# A minibinder against Mycoplasmoides methyltransferase G

## The starting design

The target was ribosomal RNA small subunit methyltransferase G from Mycoplasmoides. Every structure and binding effect described here was computed, and none was measured.

Target sequence: MNNANFEKYVDLVFEANKNFNLTGFKTKEAIYQNLVIEILTLFKGYEKFFIDKTVADLGSGNGSPGIILKLLFQKIKKLVLIDSKHKKISFLNKLTKQLNLEKTVAICERIEVHKNHYDVICSRGLSTIIKVNDLAFSLLNSKGIIFHIKQSLDQYIEFEKSNQKNQFNLLFIKHFTSQNKKLILIALQKND

Starting binder, 63 residues: MVEVDIFPEQDEYYTSYILTVENEETGENIIYEFIFDKDYEPTDEDIKEFEEILEIFIKKMAR

Folding the sequences together gives this model.
């Protein structure tokens, strides 16, 4: 893995963001830190969950985390990026071609009507853990894993108090804390 | 019986605390990795969050 692909991702996001609201991060440095480095930090050491797996990124938007994970873990079997906004999907299609990403597709569809099954689902910034779990449950294969990326434990605690704690088993939490932010990865496995 | 282990690790950039909560009868476990920038000092809020999660994990494993 080399830095050139992540730099190219950042350049493409930065240029697209000039033309439509793809991300709130307005500099290449902020895009790199928040859309690339954060994902690399959270998923370091977790390639085993992605080898030969079909992966969906729900509400993908700017391609983070999905694109970053595909660049990081080349043994992902297939990546599907799902977003309901045409401009974002058009950008994602351009992005995947420019990065020469094989076995990666972007689909313009509302998640509520999407039909498919995935080994792994990831989501960042789409909705609450509870709401995303509701959307993801029928999309996950048996023993499939959903990764939630959050900035506080509040929504995990709400999940633990809900009826969903019987539908998903917690595998782990990775809680990164720095001077400027908290970054939390929550791995939940579908309970069959 | 529930066993709780906390194992610290440090590298060039980060200090990590790996919390493992295990049901000793079944061998099932939950892992919480709590990572700080090397120079970051945990706040009272950080510690309170850690304690809340630990209580949740102990209850889950004691079932």
């Amino acid at each position: 893995m080399n830095n050139a692909n992540f730099e190219k991702y950042v350049d493409l996001v930065f240029e697209a963001n000039k033309n439509f609201n793809l991300t709130g991060f307005k500099t290449k440095e902020a895009i790199y830190q928040n859309l690339v480095i954060e994902i690399l930090t959270l998923f370091k050491g977790y390639e085993k969950f992605f080898i030969d797996k079909t992966v969906a990124d729900l509400g993908s938007g700017n391609g983070s985390p999905g694109i970053i994970l595909k660049l990081l873990f080349q043994k992902i079997k297939k990546l599907v990026l799902i977003d309901s906004k045409h401009k974002k999907i058009s950008f994602l299609n351009k992005l995947t071609k420019q990065l020469n990403l094989e076995k990666t597709v972007a689909i313009c569809e509302r998640i509520e009507v999407h039909k498919n099954h995935y080994d792994v689902i990831c989501s960042r910034g789409l909705s609450t853990i509870i709401k995303v779990n509701d959307l993801a449950f029928s999309l996950l294969n048996s023993k499939g894993i959903i990764f939630h990326i959050k900035q506080s434990l509040d929504q995990y605690i709400e999940f633990e108090k809900s009826n969903q704690k019987n539908q998903f088993n917690l595998l782990f939490i990775k809680h990164f804390t720095s001077q400027n932010k908290k970054l939390i990865l929550i791995a939940l496995q579908k309970n069959d | 019986m529930v066993e709780v282990d906390i194992f610290p690790e440090q590298d060039e950039y980060y200090t990590s605390y790996i919390l493992t909560v295990e049901n000793e009868e079944t061998g099932e476990n939950i892992i919480y990795e709590f990572i700080f920038d090397k120079d970051y000092e945990p706040t009272d809020e950080d510690i309170k969050e850690f304690e809340e999660i630990l209580e949740i994990f102990i209850k889950k494993m004691a079932r």

The binder's strand 3 lay along a target strand, with the backbones of I31, E33, I35 and D37 hydrogen bonded to target I173, H175 and T177. Helix 1 of the binder ran past target L153, Y156 and L170, and formed salt bridges with target K182 and E160.

Each mutant was made from the best design up to that point, called the template, and compared with it.

## Strand 3 along the target's sheet

E33D shortened a binder glutamate that lay against target K174 and made backbone hydrogen bonds with I173 and H175. The mutant matched the template in predicted binding. Aspartate kept these contacts and the negative charge, so the extra carbon probably contributed little.

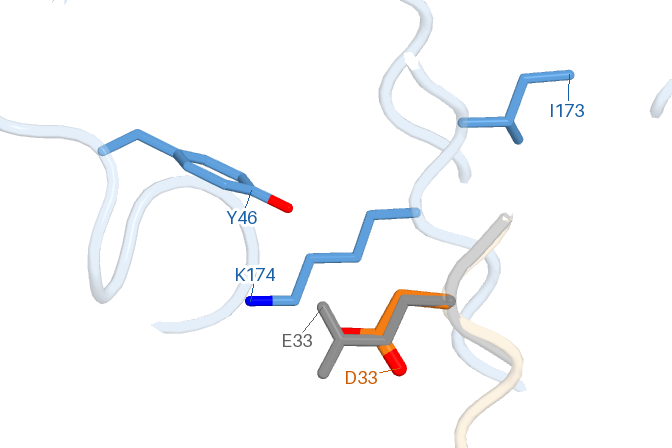
E33D near target Y46, I173 and K174, with the old side chain in gray, the new one in orange and target residues in blue. In every panel, a dashed line is a polar contact in that particular model; some don't hold up in repeat predictions, and the text doesn't count them.

I31S put a small polar residue where the binder had met target I173 through a backbone hydrogen bond. With this mutation, the binder was expected to bind about equally well. The bond persisted with serine, suggesting that the main chain did the work here.

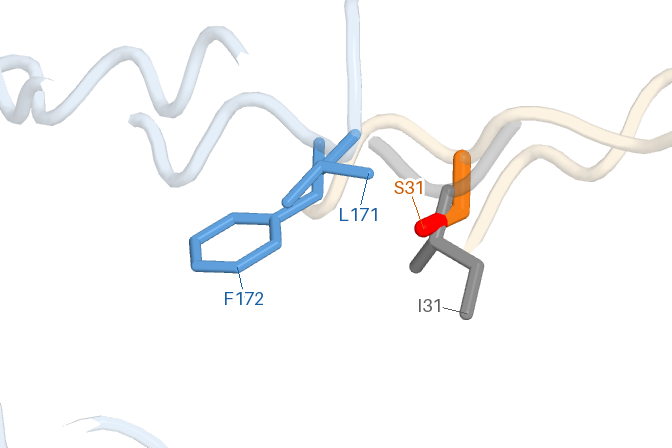
I31S with target L171 and F172.

## The face of helix 1

F57Y added a hydroxyl to the binder ring that rested on target L170. Predicted binding suffered. The mutant could not be placed on the target with confidence, so its contacts were unknown. A polar group may have been costly to bury against the leucine.

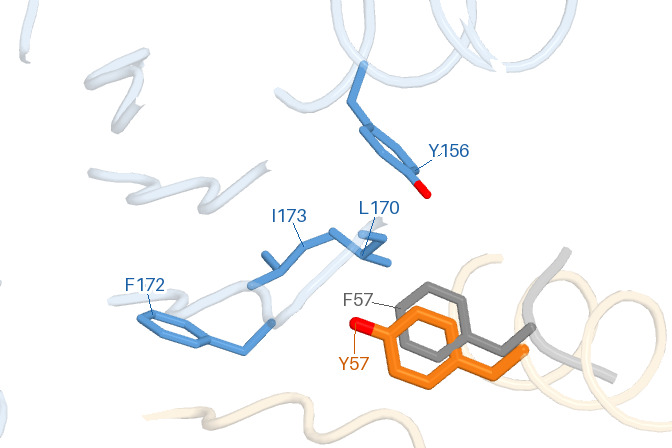
F57Y with target Y156, L170, F172 and I173.

D46W replaced a binder aspartate, salt bridged to target K182, with a large aromatic residue. The mutant performed about as well as the template in the predictions. Tryptophan lay against target H175 and T177 and hydrogen bonded to the latter. Binder E33 also gained a hydrogen bond to target Y46 and binder I53 reached target I157, while binder Y32 left target L153. The gains plausibly offset the losses, including the salt bridge.

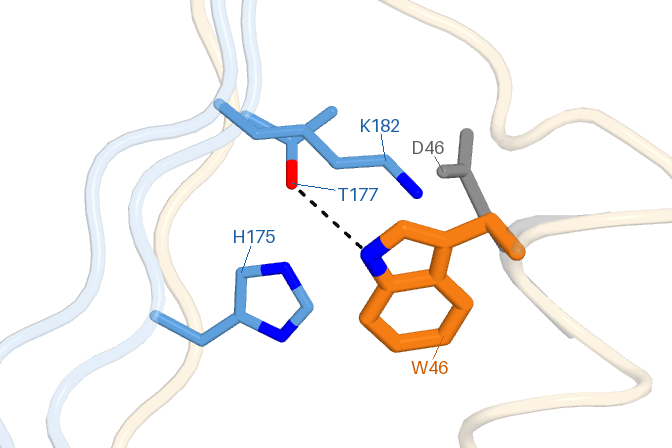
D46W with target H175, T177 and K182.

I53M changed the binder residue nestled against target L153 and Y156. This binder was predicted to hold the target about as well as before. Methionine kept both neighbors and extended to target I157, apparently serving as an equivalent nonpolar filler.

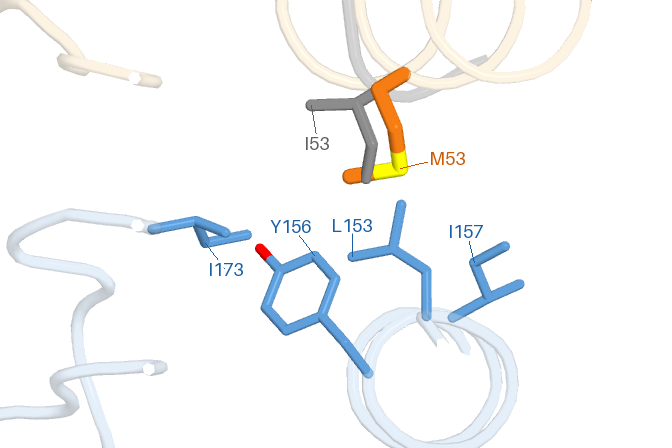
I53M with target L153, Y156, I157 and I173.

E49D shortened a binder glutamate that touched target L153 and formed a salt bridge with K182. Computed binding improved, and the mutant became the template. Aspartate retained both interactions, and binder E45 now also paired with K182, although binder Y32 lost touch with target L153. The shorter side chain may have let the neighboring acids share the lysine.

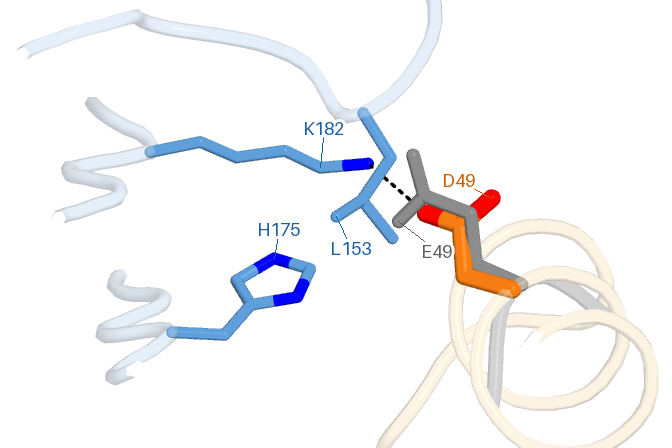
E49D with target L153, H175 and K182.

## The C-terminal half of strand 3

F34T removed a binder ring that leaned on target H175 in the new template. The mutant was level with the template in modelled binding. Threonine only grazed the histidine, but binder D37 regained a backbone hydrogen bond to target T177 that the template lacked. Either this compensated, or the ring had added little.

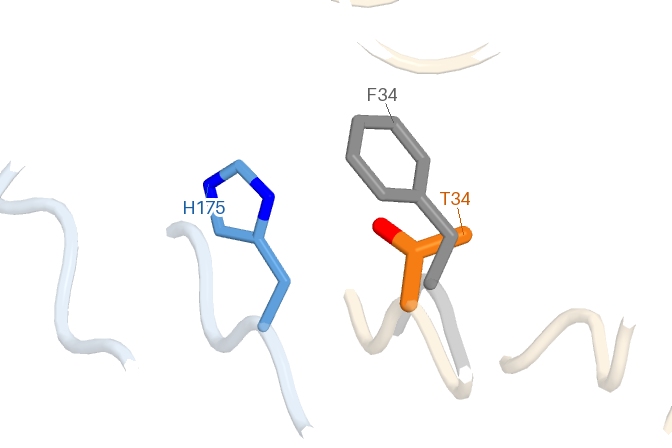
F34T with target H175.

D37P introduced proline where the binder's aspartate had sat against target S178. With this change, the binder was predicted to bind far better, and the mutation joined E49D in the template. Proline touched target F176 as well as S178, while binder F34 and D46 both settled against target T177, with D46 forming a hydrogen bond. The rigid, nonpolar ring probably suited F176 better than a carboxylate and may have steadied the end of the strand.

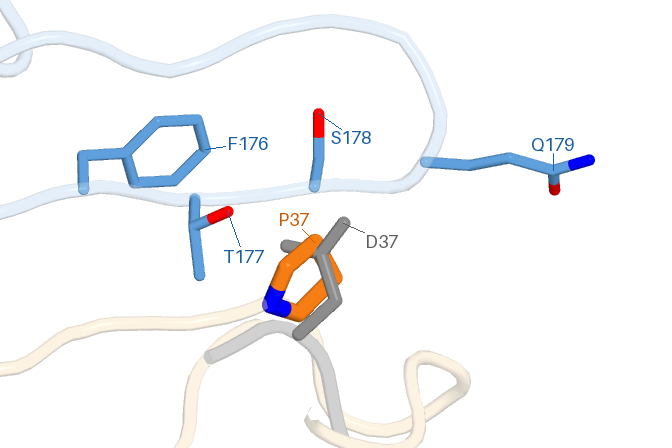
D37P with target F176, T177, S178 and Q179.

## Charges in the helix and a loop

I53E placed an acid at the binder position facing target L153 and Y156. Predicted binding suffered badly. Glutamate stayed by L153 and hydrogen bonded to target H175, but left Y156. Binder D49 lost contact with target L153 and H175, and binder D46 no longer lay snugly against target T177. New contacts from binder Y14 to target T41 and binder I56 to target I157 did not make up the difference. Since methionine had been tolerated, burying a charge was the likely problem.

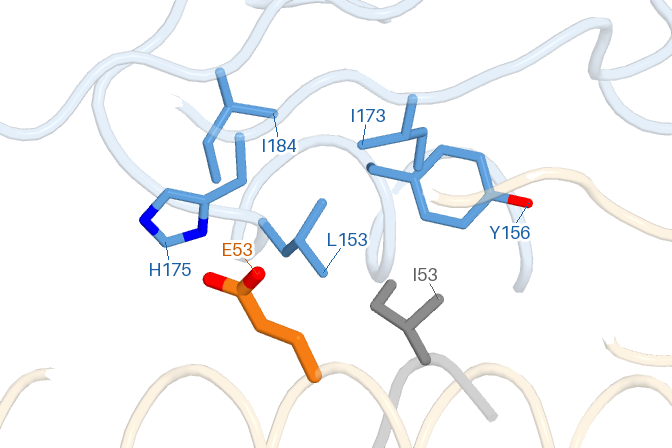
I53E with target L153, Y156, I173, H175 and I184.

D11Q neutralized a binder loop residue that formed a salt bridge with target K44 in the template. The mutant underperformed the template in predicted binding. Glutamine made only glancing contact with the lysine, so the lost charge pair was the simplest explanation.

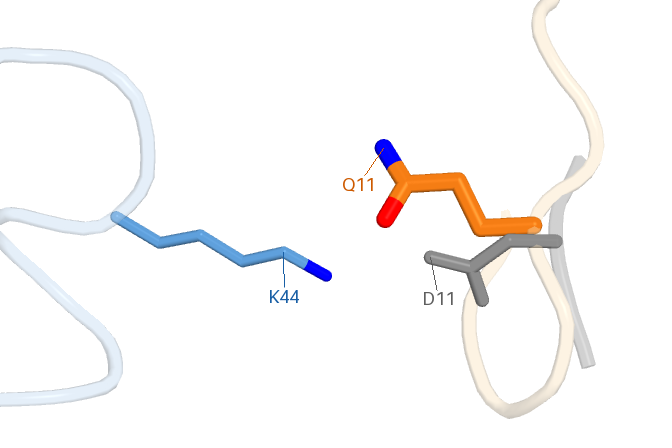
D11Q with target K44.

## The tyrosines of strand 3 and the following loop

Y32L replaced a binder tyrosine that lay across target I173 and H175 and hydrogen bonded to the histidine. This binder was expected to bind far worse. Leucine scarcely reached I173 and lost H175 altogether. Binder D49 came away from target L153 and H175, and binder E45 lost its salt bridge to target K182. Binder Y14 found target T41 and binder E33 paired with target K174, but these gains evidently could not replace the tyrosine's reach and hydrogen bond.

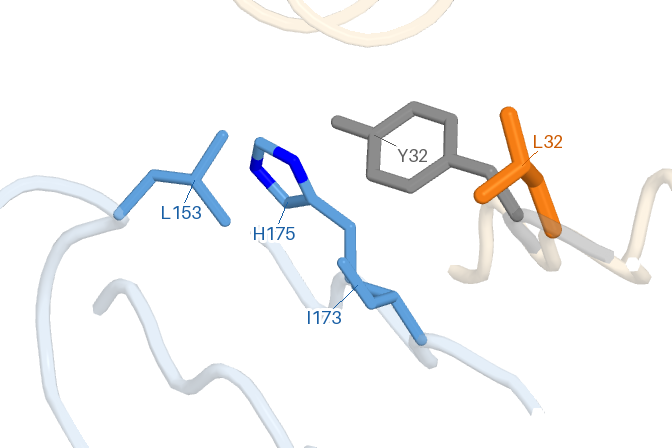
Y32L with target L153, I173 and H175.

Y32W offered a larger ring at the same binder position beside target I173 and H175. Computed binding again fell steeply. Tryptophan kept I173 but neither touched nor bonded to H175. Although binder D46 paired with target K182, binder F34, P37 and Y40 lost their contacts with target T177, F176 and S178, respectively. Both replacements had given up H175, which suggested that the site needed tyrosine's shape and hydroxyl, and that bulk alone was not enough.

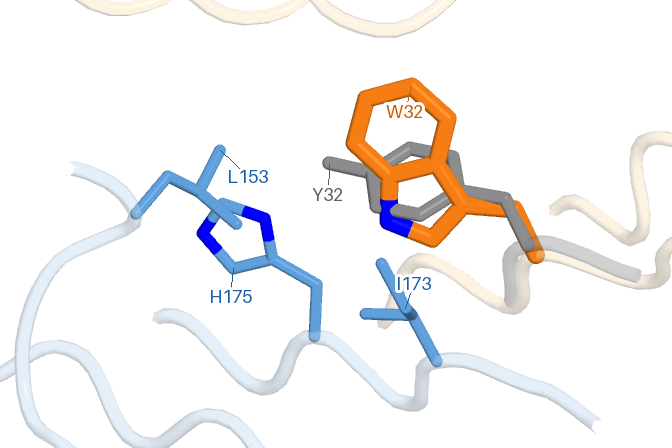
Y32W with target L153, I173 and H175.

Y40Q changed the binder loop residue that covered target T177, S178 and Q179. The mutant fell far short of the template in the predictions. Glutamine just brushed S178 and Q179, while binder F36 left target T177 and binder P37 left target F176. The broad ring had probably helped hold this whole end of the strand against the target.

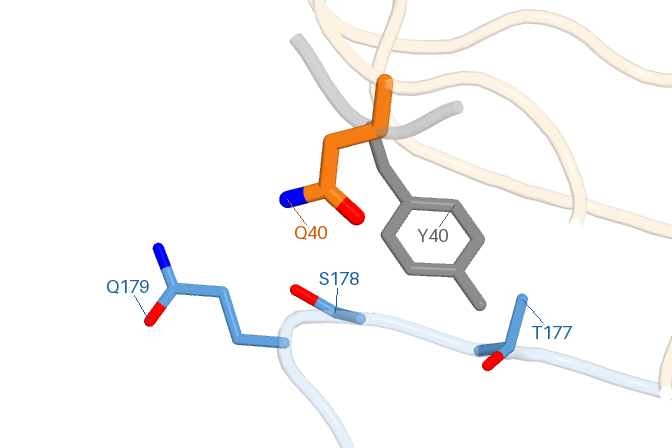
Y40Q with target T177, S178 and Q179.

## Along the sheet, from target L170 to T177

I30V trimmed a methyl group from a binder residue touching target L170. The binder was predicted to bind better, and the mutation was carried forward with D37P/E49D. Valine still touched L170. Binder K60 lay less closely against target E160 but kept its salt bridge. These contacts did not explain the gain.

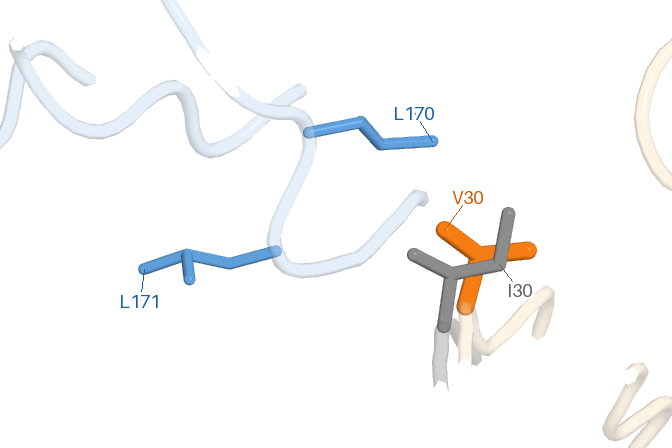
I30V with target L170 and L171.

F57D put a small acid in place of the binder ring that now rested on both target L170 and I173. Modelled binding suffered severely. As with tyrosine, no reliable bound arrangement emerged. Both results fitted a site that disfavored polar groups, with aspartate adding a charge and also removing the ring.

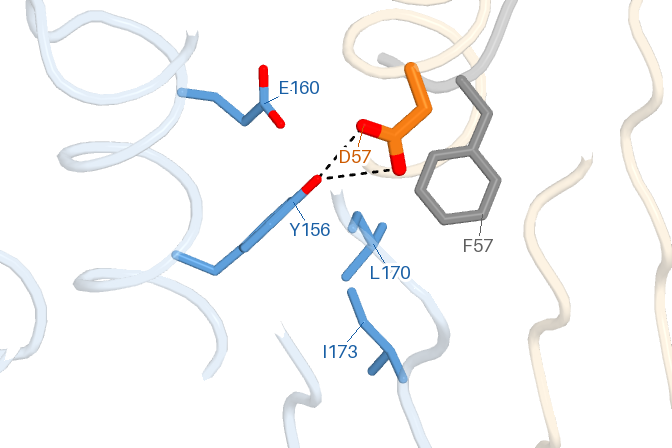
F57D with target Y156, E160, L170 and I173.

I35V shortened a binder side chain lying against target K174 and F176, at a position whose backbone bonded to H175 and T177. The mutant roughly equalled the template in predicted binding. Valine lost K174 but kept F176 and the backbone bonds, which were presumably the more important contacts.

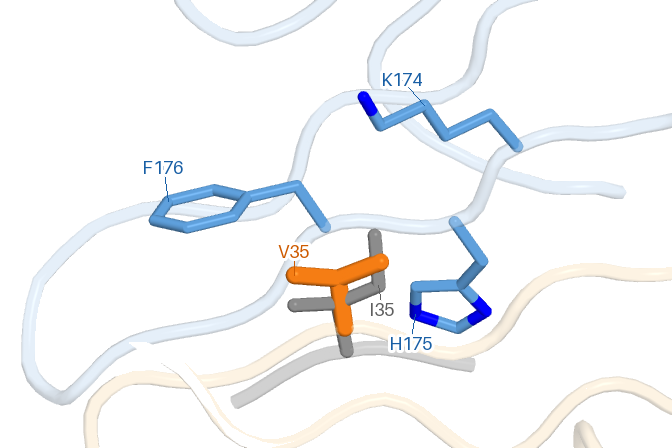
I35V with target K174, H175 and F176.

D46L replaced a binder aspartate that, in this template, touched and hydrogen bonded to target T177. With leucine, the binder was expected to bind far worse. Contact with T177 remained without the hydrogen bond, while binder F34 lost target T177 and binder P37 lost target F176. The tolerated tryptophan had bonded to T177, so hydrogen bonding may have mattered more than charge, though that mutant came from an earlier template.

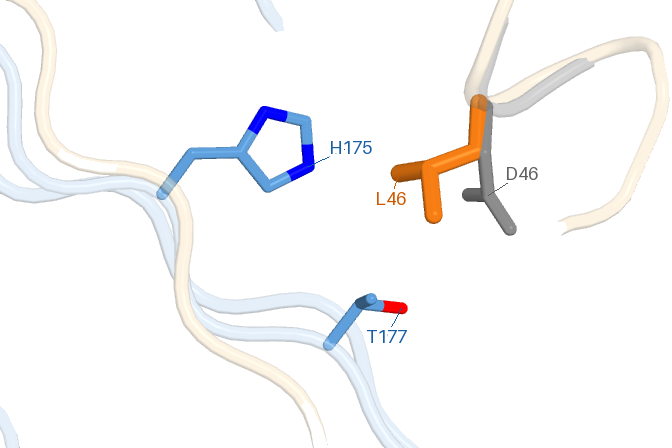
D46L with target H175 and T177.

## The final design

The best design carried I30V/D37P/E49D. It was predicted to bind far better than the starting design, and its interface was modelled with confidence.

Final binder: MVEVDIFPEQDEYYTSYILTVENEETGENVIYEFIFPKDYEPTDEDIKDFEEILEIFIKKMAR

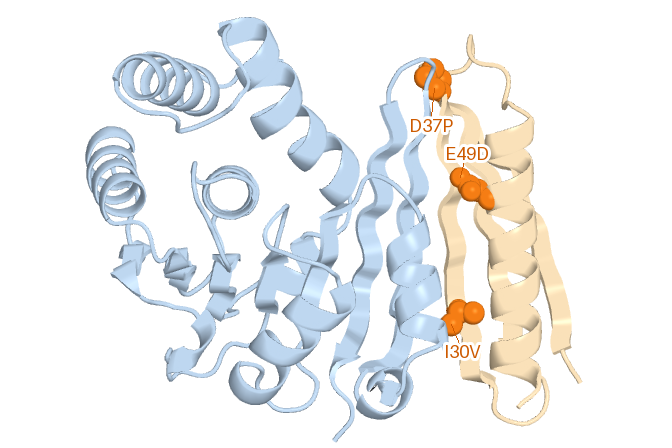
The final complex, with the target in pale blue, the binder in pale orange and the side chains changed by I30V/D37P/E49D as orange spheres.

## What the target wants from a binder

The predictions favored a binder strand paired with target I173 to T177. Binder positions 31, 33 and 35 made the backbone bonds and each tolerated a smaller side chain, as did position 34, though none of these changes helped. Side chains mattered more at binder position 32, where tyrosine bonded to target H175, and position 40, where tyrosine covered target T177 to Q179. Proline at binder position 37, against target F176 and S178, gave the largest predicted gain.

Nonpolar binder residues were favored over the target's hydrophobic surface: isoleucine or methionine at 53 against L153 and Y156, phenylalanine at 57 against L170 and I173, and valine at 30 beside L170. Among polar contacts, the models favored binder D49 and E45 around target K182, an acid at binder position 11 for target K44, and a side chain at binder position 46 able to hydrogen bond to target T177.

The changes to avoid, by these predictions, were an acid at binder position 53 or 57, a hydroxyl on the ring at 57, replacement of Y32 or Y40, neutralization of D11, and a purely nonpolar side chain at 46.